Fitting an antibody to the charged helices of a spore protein

A surface crowded with both acidic and basic side chains is awkward to bind. A charge that pairs with one residue may repel its neighbour, and covering either kind means stripping away water. The largely helical site on our target, an alpha/beta-type small acid-soluble spore protein from a Bacillota bacterium, poses just this problem.

Target sequence: MAKGRHVYPKARAAMERFKEEVADEMGLLDKANSIGWDNMTTKEAGLVGGEMVRRLIKKAEKDLET

Starting antibody Fv: VH: EVQLQQSGAELVKPGASVKLSCTASGFPYPPRSTHWVKQRPEKGLEWIGRITTKYRNKKYDPKFQDKATITADTSSNTAYLQLSSLTSEDTAVYYCAGKRFGSLDYWGQGTTLTVSS VL: DIQMTQSPASLSASVGETVTITCRASGNIDERLAWYQQKQGKSPQLLVYNADILPDGVPSRFSGSGSGTQYSLKINSLQPEDFGSYYCQHHKYGEWTFGGGTKLEIK

Here is the predicted structure of the unmutated complex.
């Protein structure tokens, strides 16, 4: 998935913006930009990923209510 | 209705400090961050910095790093901008703005600060 | 730090005309760009975010475009309420930097 192509290029761009926004909000974006995402710790990457998933789940729950 | 209400106008002397406030009300979901923006008379907008709501991380434009201190009180939904060692260059309107989606969706009414001898 | 160069600094136009305002970034901002409108004596208001997305309630005569380092705001068929100042802003790398602004005046 992460190494494959996206069928929808706009969705890939939107997901990258989403990751940056979450990382910035958590205070992790400066480090990621400085050392690269691959050099972030498993805990740091997990924090960003976990918050992204939480927000996606919250959006899905709201859509099911309508 | 979502509102950002800012504190009233300030007239202060050079060398003093001032603390401006921005209180959010009417939000079913609080802004993800609160930003402060400076606008000098007949000038453009300058971003000062922001504080994030959940993680309370602060970031400043380098120009304001030694001038501004941003804080927040979650119990009152209020963010603060403190400006130190005031000079005439600090005379401006100061806006707070809330980020909820991709950018600064909500703006306060502005607070006029006048620094005068 | 990525700088924003906005042009023109001022622009005169008549109601019904179409105008375009541009912003250039000193480095790639990957569409992390917003446009704001500020009417005389009022707070700024968001017009466009992520380069080309209009919030609910913004008239469709406004449109944003661009990628990389070059971005534009287009206002079709100007209305009297569209006169005022316009600012771009990027937020790439967690830096929030405004362009210098464009004052749009009635001709």
């Amino acid at each position: 998935m992460a190494k494959g192509r996206h069928v929808y290029p706009k969705a890939r761009a939107a997901m990258e913006r989403f990751k940056e926004e979450v990382a910035d909000e958590m205070g992790l974006l400066d480090k990621a930009n400085s050392i690269g995402w691959d050099n972030m710790t498993t805990k740091e990457a997990g924090l960003v990923g976990g918050e992204m998933v939480r927000r996606l789940i919250k959006k899905a729950e709201k859509d099911l209510e309508t | 209705e979502v509102q950002l209400q800012q504190s009233g106008a300030e007239l202060v002397k050079p060398g003093a400090s001032v603390k401006l406030s921005c209180t959010a009300s009417g939000f079913p979901y609080p802004p993800r961050s609160t930003h402060w923006v400076k606008q000098r008379p007949e000038k453009g907008l300058e971003w000062i910095g922001r504080i994030t709501t959940k993680y309370r991380n602060k970031k400043y434009d380098p120009k304001f790093q030694d001038k501004a201190t941003i804080t927040a009180d979650t119990s009152s939904n209020t963010a603060y901008l403190q400006l130190s060692s005031l000079t005439s260059e600090d005379t401006a309107v100061y806006y707070c703005a809330g980020k909820r989606f991709g950018s600064l969706d909500y703006w306060g009414q502005g607070t006029t600060l006048t620094v005068s001898s | 730090d990525i700088q924003m160069t906005q042009s023109p600094a001022s622009l005169s136009a008549s109601v019904g005309e179409t105008v375009t305002i541009t912003c250039r970034a000193s480095g790639n901002i990957d569409e992390r760009l917003a446009w704001y409108q500020q009417k005389q004596g009022k707070s700024p208001q968001l017009l466009v975010y992520n380069a080309d997305i209009l919030p609910d309630g913004v008239p469709s005569r406004f449109s944003g475009s661009g990628s990389g380092t070059q971005y534009s705001l287009k206002i079709n068929s100007l209305q009297p309420e569209d006169f005022g100042s316009y600012y771009c802003q990027h937020h790439k790398y967690g830096e929030w930097t405004f362009g210098g602004g464009t004052k749009l005046e009635i001709k």

HC and LC mark the antibody's heavy and light chains, and numbering is sequential along each chain. All structures and binding effects here are model predictions, and experiments might show otherwise.

At the start, HC Arg50, Lys54, Lys59 and Lys99 form salt bridges with target Asp24, Glu51, Asp30 and Glu21 respectively, while LC Arg32 and Lys92 pair with target Glu20. Each round edits the incumbent, the best design so far, and is judged against it.

Round 1. Which way does HC arginine 32 to isoleucine move predicted binding?

Result: Downward, and the incumbent stays. This CDR-H1 arginine packs against target Glu25 and Arg55, despite sharing the latter's charge. The variant cannot be placed with confidence, so removing that like charge is evidently not enough. Isoleucine may be too short to preserve the packing.

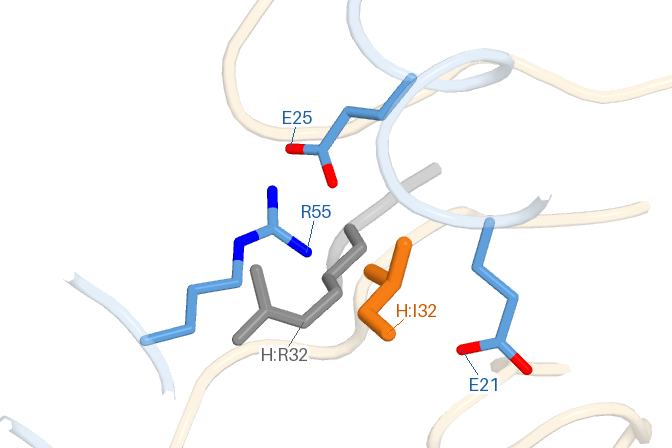
HC arginine 32 to isoleucine with target Glu21, Glu25 and Arg55, showing the old side chain in gray, the new in orange and the target in blue. Throughout, dashed lines are the polar contacts of just the one model drawn; only those that persist from model to model count as bonds in the text.

Round 2. With HC arginine 50 to threonine, tyrosine 55 to asparagine and asparagine 57 to leucine, is the antibody expected to bind worse?

Result: Yes, worse, so the edits are dropped. In CDR-H2, Arg50 grips target Asp24 by a salt bridge and a backbone hydrogen bond, Tyr55 rests on target Glu25 and Met26, and Asn57 only grazes the site. The variant's pose is uncertain, but losing both a charge and a ring is plausibly costly.

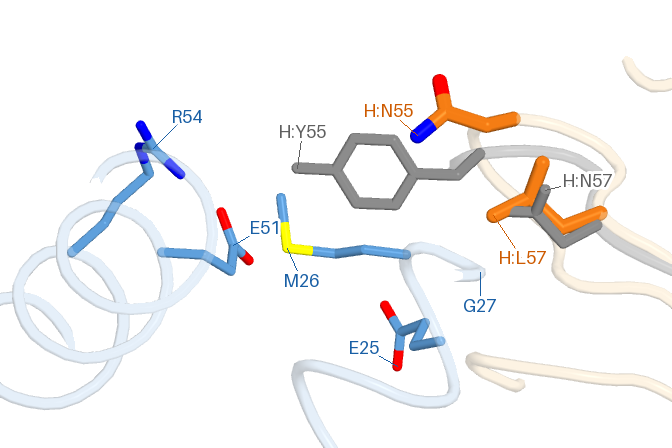
HC tyrosine 55 to asparagine and asparagine 57 to leucine, overlaid on the earlier pose, with target Glu25, Met26, Gly27, Glu51 and Arg54.

Round 3. Do HC arginine 32 to glutamine, LC tyrosine 93 to glycine and LC glycine 94 to leucine cost affinity?

Result: Yes, predicted affinity falls, and the incumbent holds. The edits remove Arg32 from beside target Glu25 and Arg55, take away the CDR-L3 ring lying on target Asn33, and add bulk near target Asp24 and Leu29. No reliable pose emerges to show which matters.

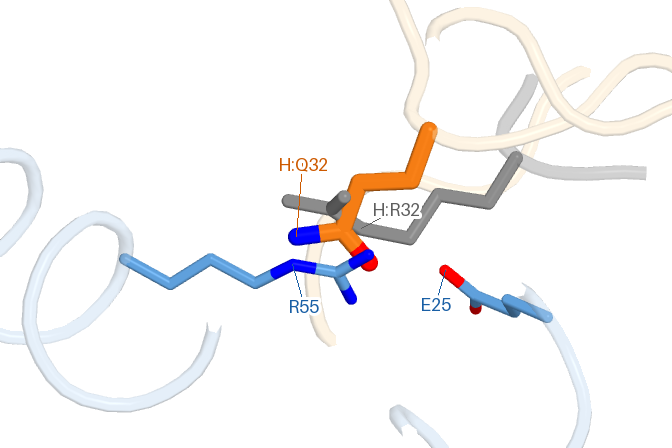
HC arginine 32 to glutamine with target Glu25 and Arg55.

Round 4. Is complex formation favoured or disfavoured by HC threonine 52 to alanine, LC lysine 92 to tyrosine and LC tyrosine 93 to glycine?

Result: Neither; predicted binding is about the same, and the edits are not kept. HC position 52 loses its hydrogen bond to the backbone of target Glu25 but still packs there. The LC gives up a salt bridge to target Glu20 and its packing on target Asn33. Meanwhile HC Tyr55 reaches target Glu51 and HC Lys59 pairs with target Asp24, so gains may offset losses.

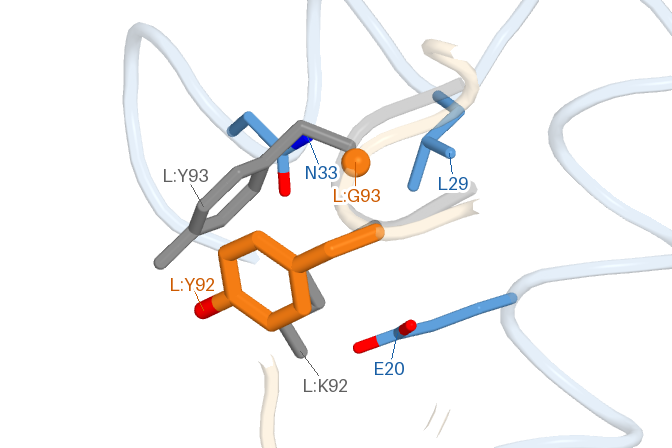
LC lysine 92 to tyrosine and tyrosine 93 to glycine with target Glu20, Leu29 and Asn33.

Round 5. After HC proline 30 to threonine, HC threonine 52 to alanine and LC isoleucine 53 to asparagine, how does the antibody compare with the incumbent?

Result: It is predicted to bind better and becomes the incumbent. HC position 30 and LC position 53 have no lasting target contact before or after. Ala52 again packs on target Glu25 without the hydrogen bond, the new Tyr55 and Lys59 contacts recur, and HC Lys99 gains a salt bridge to Glu25. The smaller residue may let CDR-H2 settle differently, though its effect is not isolated.

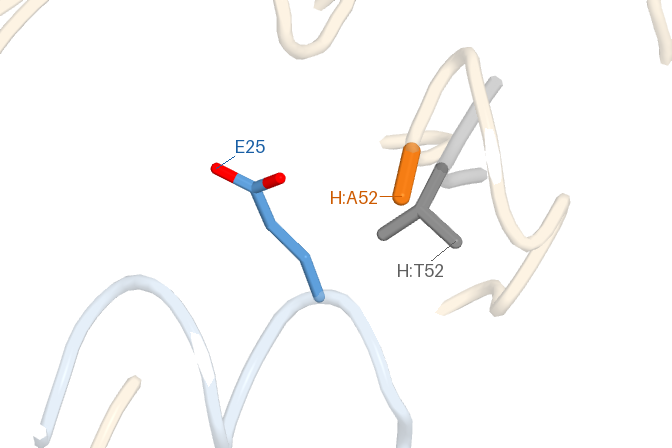
HC threonine 52 to alanine with target Glu25.

Round 6. In which direction do HC arginine 32 to tyrosine, HC tyrosine 55 to phenylalanine and LC tyrosine 93 to glycine shift binding?

Result: Sharply upward in the prediction, and all three are carried forward. Tyr32 packs on target Arg55 without the repulsion, and aromatic rings generally sit well against arginine. Phe55 loses a hydrogen bond to target Glu51 but still covers it, along with Glu25 and Met26. Gly93 merely brushes target Leu29 and Asn33.

Elsewhere, HC Phe101 gains packing on target Phe18 and HC Tyr29 on target Lys62, while LC Lys92 loses its salt bridge and HC Asn57 its packing on target Gly27. The credit belongs to the combination.

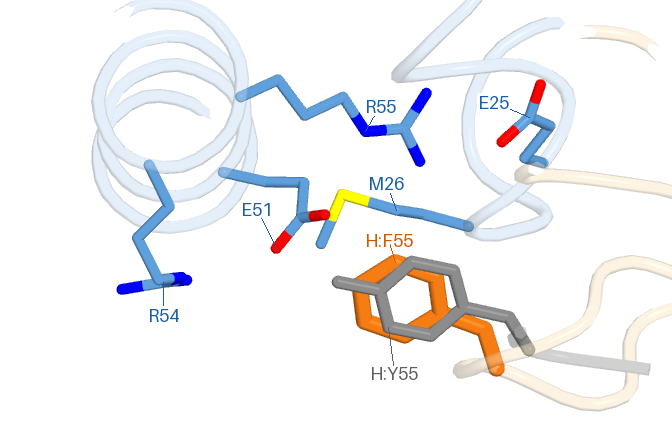
HC tyrosine 55 to phenylalanine with target Glu25, Met26, Glu51, Arg54 and Arg55.

Round 7. Is the HC proline 31 to tyrosine variant going to bind worse?

Result: No, it is modelled to bind better and takes over as incumbent. Neither residue touches the target steadily, and HC Tyr29 even loses its packing on target Lys62. The contacts do not explain the gain; perhaps removing a proline lets CDR-H1 relax.

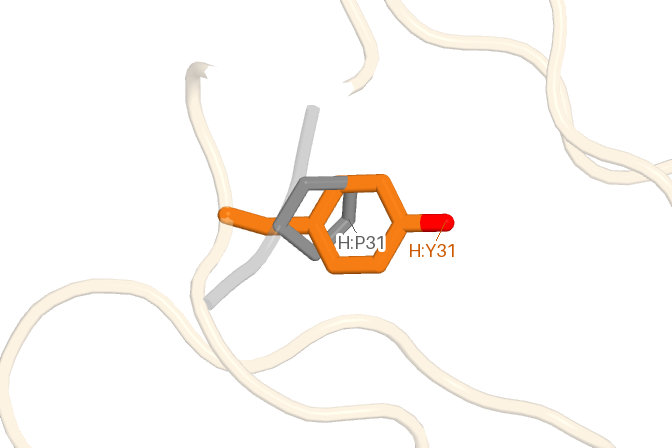
HC proline 31 to tyrosine, with no target residue close enough to draw.

Round 8. Does the HC asparagine 57 to aspartate variant lose affinity?

Result: Yes, the predicted loss is large, and Asn57 stays. In the incumbent it hydrogen-bonds to the backbone of target Asp24 and packs on target Glu25 and Gly27. Aspartate has nearly the same shape, but lacks the amide's hydrogen-bond donor and brings negative charge to an acidic patch. That is a likely cause, though the variant has no trustworthy pose to confirm it.

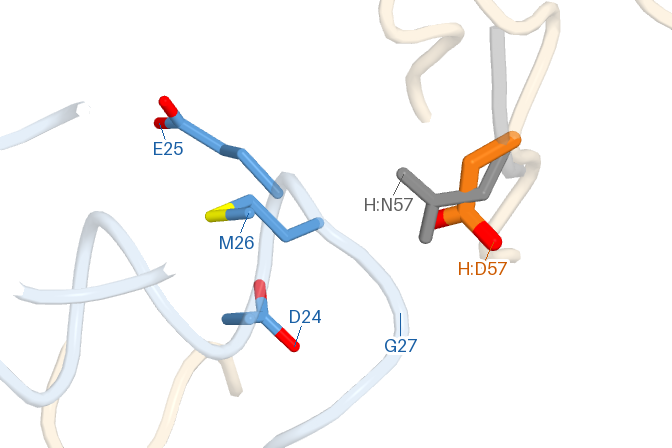
HC asparagine 57 to aspartate, overlaid on the earlier pose, with target Asp24, Glu25, Met26 and Gly27.

Round 9. Do HC arginine 50 to asparagine, HC glycine 102 to alanine and LC glycine 93 to lysine favour the complex?

Result: It is strongly disfavoured in the model, and the incumbent stands. Asn50 loses arginine's hold on target Asp24. The backbone hydrogen bonds from HC Gly102 to target Glu21 and from LC Gly93 to target Glu20 also vanish, and HC Lys99 and LC Arg32 lose some packing. Glycine may allow these loops a close approach, but the Arg50 loss could also account for the result.

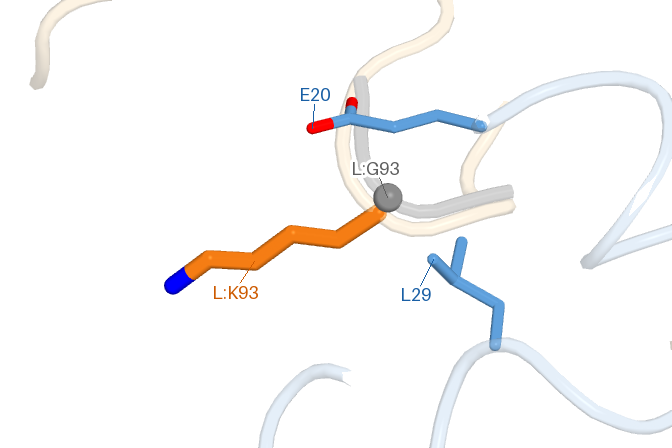
LC glycine 93 to lysine with target Glu20 and Leu29.

Round 10. How does a variant with LC aspartate 30 to glycine, glutamate 31 to asparagine and tryptophan 96 to proline compare?

Result: It is predicted to bind far worse and is set aside. In CDR-L1, Asp30 makes a backbone hydrogen bond with target Arg17 and Glu31 a salt bridge; their replacements hardly reach it. New contacts from LC Asn50 to target Arg17 and LC His91 to target Glu21 apparently cannot compensate, and CDR-H3 loses packing too. Position 96 has no steady contact either way, but proline could distort CDR-L3.

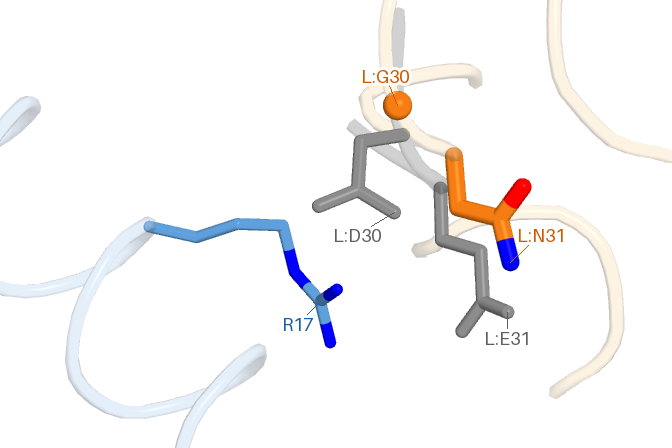
LC aspartate 30 to glycine and glutamate 31 to asparagine with target Arg17.

Round 11. Where do HC lysine 54 to tyrosine, LC lysine 92 to tyrosine and LC glycine 94 to glutamate take binding?

Result: Steeply downward, by prediction, so none is kept. Lys54 pairs with target Glu51, though it also sits near target Arg54, while both LC residues touch the target only lightly. The new pose is unresolved. Removing that salt bridge and placing an acid near target Asp24 are both plausible costs.

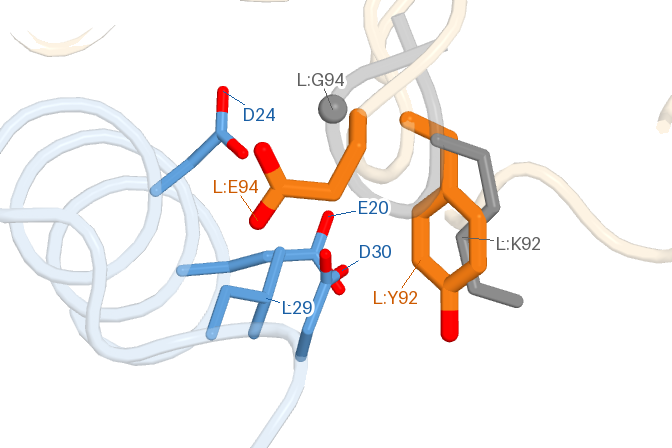
LC lysine 92 to tyrosine and glycine 94 to glutamate, overlaid on the earlier pose, with target Glu20, Asp24, Leu29 and Asp30.

Round 12. Will HC tyrosine 32 to tryptophan, alanine 52 to lysine and phenylalanine 101 to glutamate make binding worse?

Result: Yes, far worse in the model, and the incumbent remains. All three are packing sites: Tyr32 on target Arg55, Ala52 on target Glu25, and Phe101 on target Phe18 and Lys59. Without a dependable pose we can only infer that the larger residues crowd the interface, or that glutamate is a poor partner for Phe18.

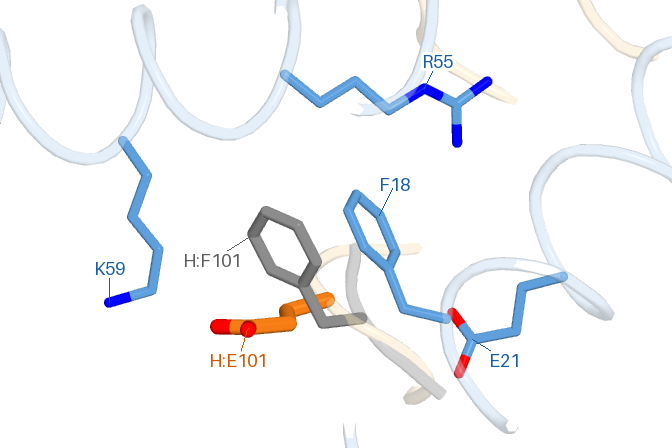
HC phenylalanine 101 to glutamate, overlaid on the earlier pose, with target Phe18, Glu21, Arg55 and Lys59.

Round 13. Does HC arginine 100 to leucine give up affinity?

Result: Yes, computed affinity drops, so Arg100 is retained. This CDR-H3 arginine lies near the like charge of target Lys62, and leucine removes that pairing while making no steady contact of its own. The contacts leave the loss unexplained. Arginine may support the loop or contribute to a broader attraction toward the target's acids.

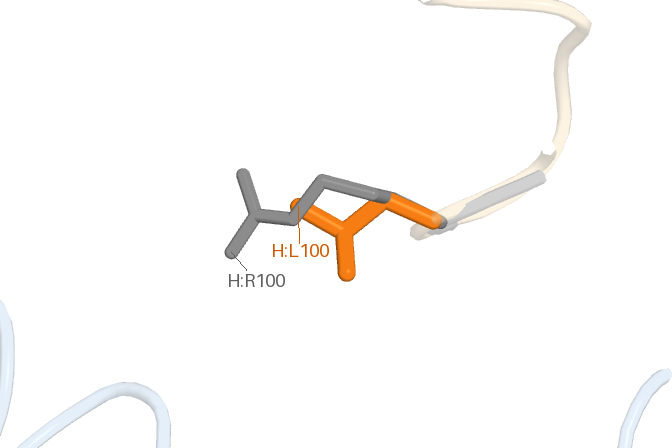
HC arginine 100 to leucine, with no target residue near enough to show.

Round 14. Is the complex favoured or disfavoured by HC phenylalanine 55 to tyrosine, HC lysine 59 to tyrosine and LC glycine 94 to alanine?

Result: Heavily disfavoured in the prediction, and the edits are discarded. They restore a hydroxyl to the ring on target Glu25, Met26 and Glu51, remove the charge paired with target Asp24, and add a methyl near target Leu29. The variant's placement is doubtful. Since earlier designs accommodate Tyr55, the missing Lys59 salt bridge is a reasonable suspect.

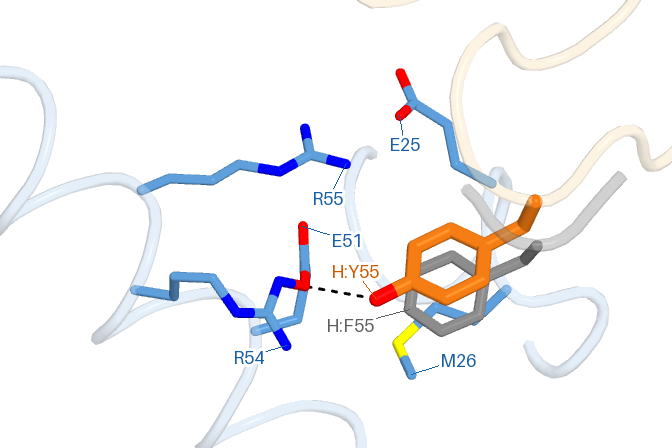
HC phenylalanine 55 to tyrosine with target Glu25, Met26, Glu51, Arg54 and Arg55.

Round 15. Following HC tyrosine 29 to isoleucine, HC tyrosine 32 to isoleucine and LC glutamate 31 to lysine, how does binding compare?

Result: It is predicted to be worse than that of the incumbent, which stays. Ile29 loses a faint contact with target Lys58, and Ile32 no longer packs on target Arg55. The LC charge reversal ends the salt bridge to target Arg17, and the backbone hydrogen bonds from LC Asp30 and Gly93 go too. These losses seem to outweigh new contacts such as HC Tyr31 on target Lys58 and HC Ser33 with target Glu25.

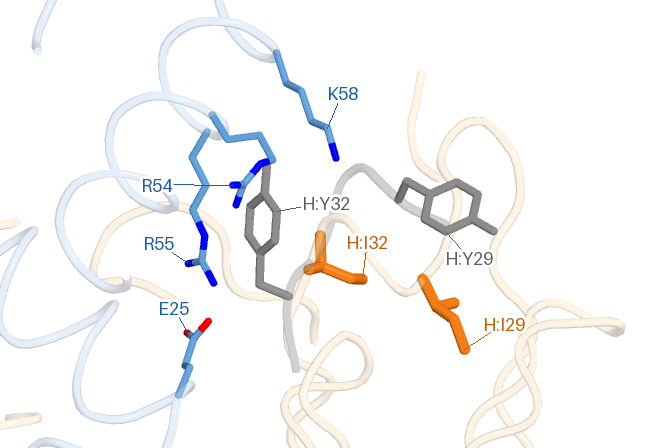
HC tyrosine 29 to isoleucine and tyrosine 32 to isoleucine with target Glu25, Arg54, Arg55 and Lys58.

Round 16. Which way does binding go with HC tyrosine 32 to lysine, lysine 99 to arginine and phenylalanine 101 to tryptophan?

Result: Far downward in the model, leaving the incumbent in place. Arg99 still packs on target Glu21 and Glu25 but loses lysine's salt bridges to both, suggesting that geometry matters as well as charge. Lys32 no longer packs on target Arg55, and Trp101 leaves target Phe18 and Lys59. Any of these could contribute.

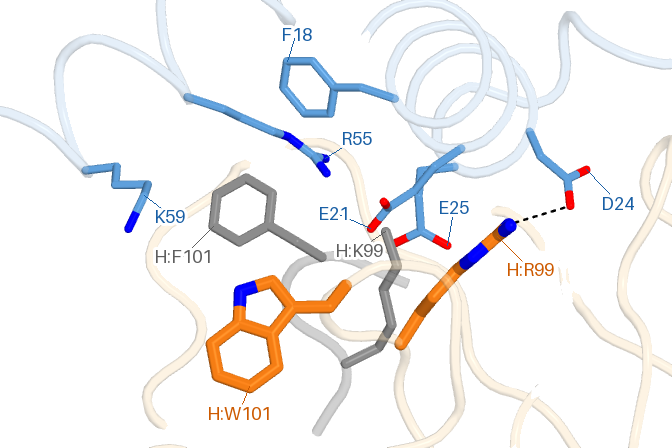
HC lysine 99 to arginine and phenylalanine 101 to tryptophan with target Phe18, Glu21, Asp24, Glu25, Arg55 and Lys59.

Round 17. Is a variant with HC tyrosine 29 to asparagine, tyrosine 32 to histidine and phenylalanine 101 to tyrosine expected to bind worse?

Result: Yes, worse, and it is not adopted. Asn29 still grazes target Lys58, His32 packs on target Arg55, and Tyr101 on target Phe18 and Lys59. Such similar contacts explain little, although HC Arg100 now approaches the like charge of target Lys59, which may carry a cost.

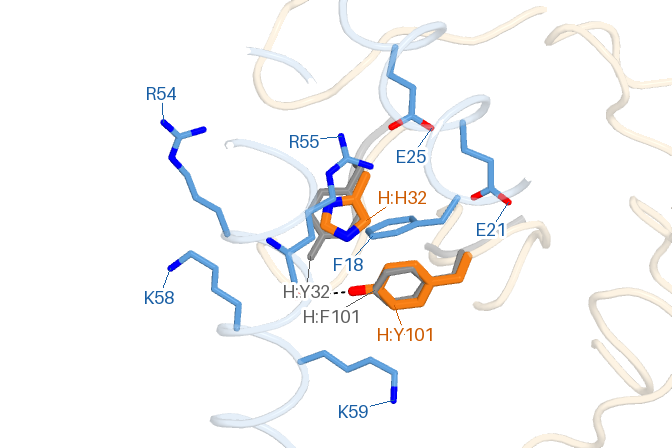
HC phenylalanine 101 to tyrosine and tyrosine 32 to histidine with target Phe18, Glu21, Glu25, Arg54, Arg55, Lys58 and Lys59.

The best design overall is the round 7 incumbent, which has a confidently modelled interface and is predicted to bind far better than the start. It carries HC Thr30, Tyr31, Tyr32, Ala52 and Phe55, with LC Asn53 and Gly93.

Final sequence: VH: EVQLQQSGAELVKPGASVKLSCTASGFPYTYYSTHWVKQRPEKGLEWIGRIATKFRNKKYDPKFQDKATITADTSSNTAYLQLSSLTSEDTAVYYCAGKRFGSLDYWGQGTTLTVSS VL: DIQMTQSPASLSASVGETVTITCRASGNIDERLAWYQQKQGKSPQLLVYNADNLPDGVPSRFSGSGSGTQYSLKINSLQPEDFGSYYCQHHKGGEWTFGGGTKLEIK

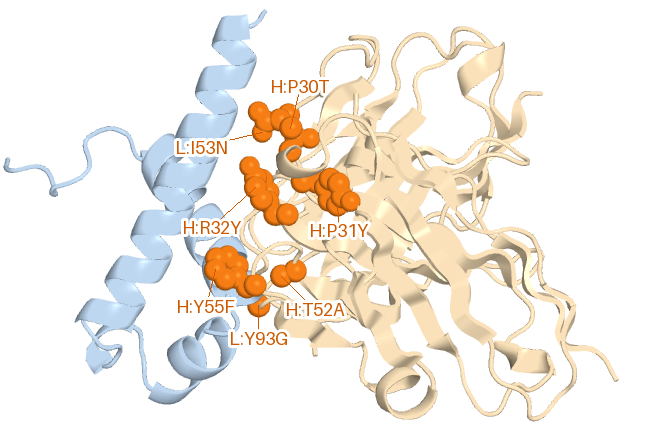
The whole final complex, with the target pale blue, the antibody pale orange and side chains that differ from the start as orange spheres.

What does this target want? The predictions favour positive partners for its acids: HC Arg50 and Lys59 at Asp24, HC Lys99 at Glu21 and Glu25, HC Lys54 at Glu51, and LC Arg32 at Glu20. Target Arg17 is met by the acidic LC Glu31 and the backbone of LC Asp30. HC Asn57 supplies a neutral amide beside the acidic patch.

They also favour rings for packing, with HC Tyr32 on target Arg55, HC Phe55 over target Glu25, Met26 and Glu51, and HC Phe101 on target Phe18 and Lys59. Small residues suit HC 52, HC 102 and LC 93. Most of these preferences come from grouped edits and remain tentative.

The predictions argue against an acid at HC 57, against giving up the charges that hold target Asp24 and Arg17, and against assuming that similar side chains are interchangeable. Nor is removing a like charge automatically a gain: they favour keeping HC Arg100, just as they favour HC Tyr31 despite its lack of steady target contact.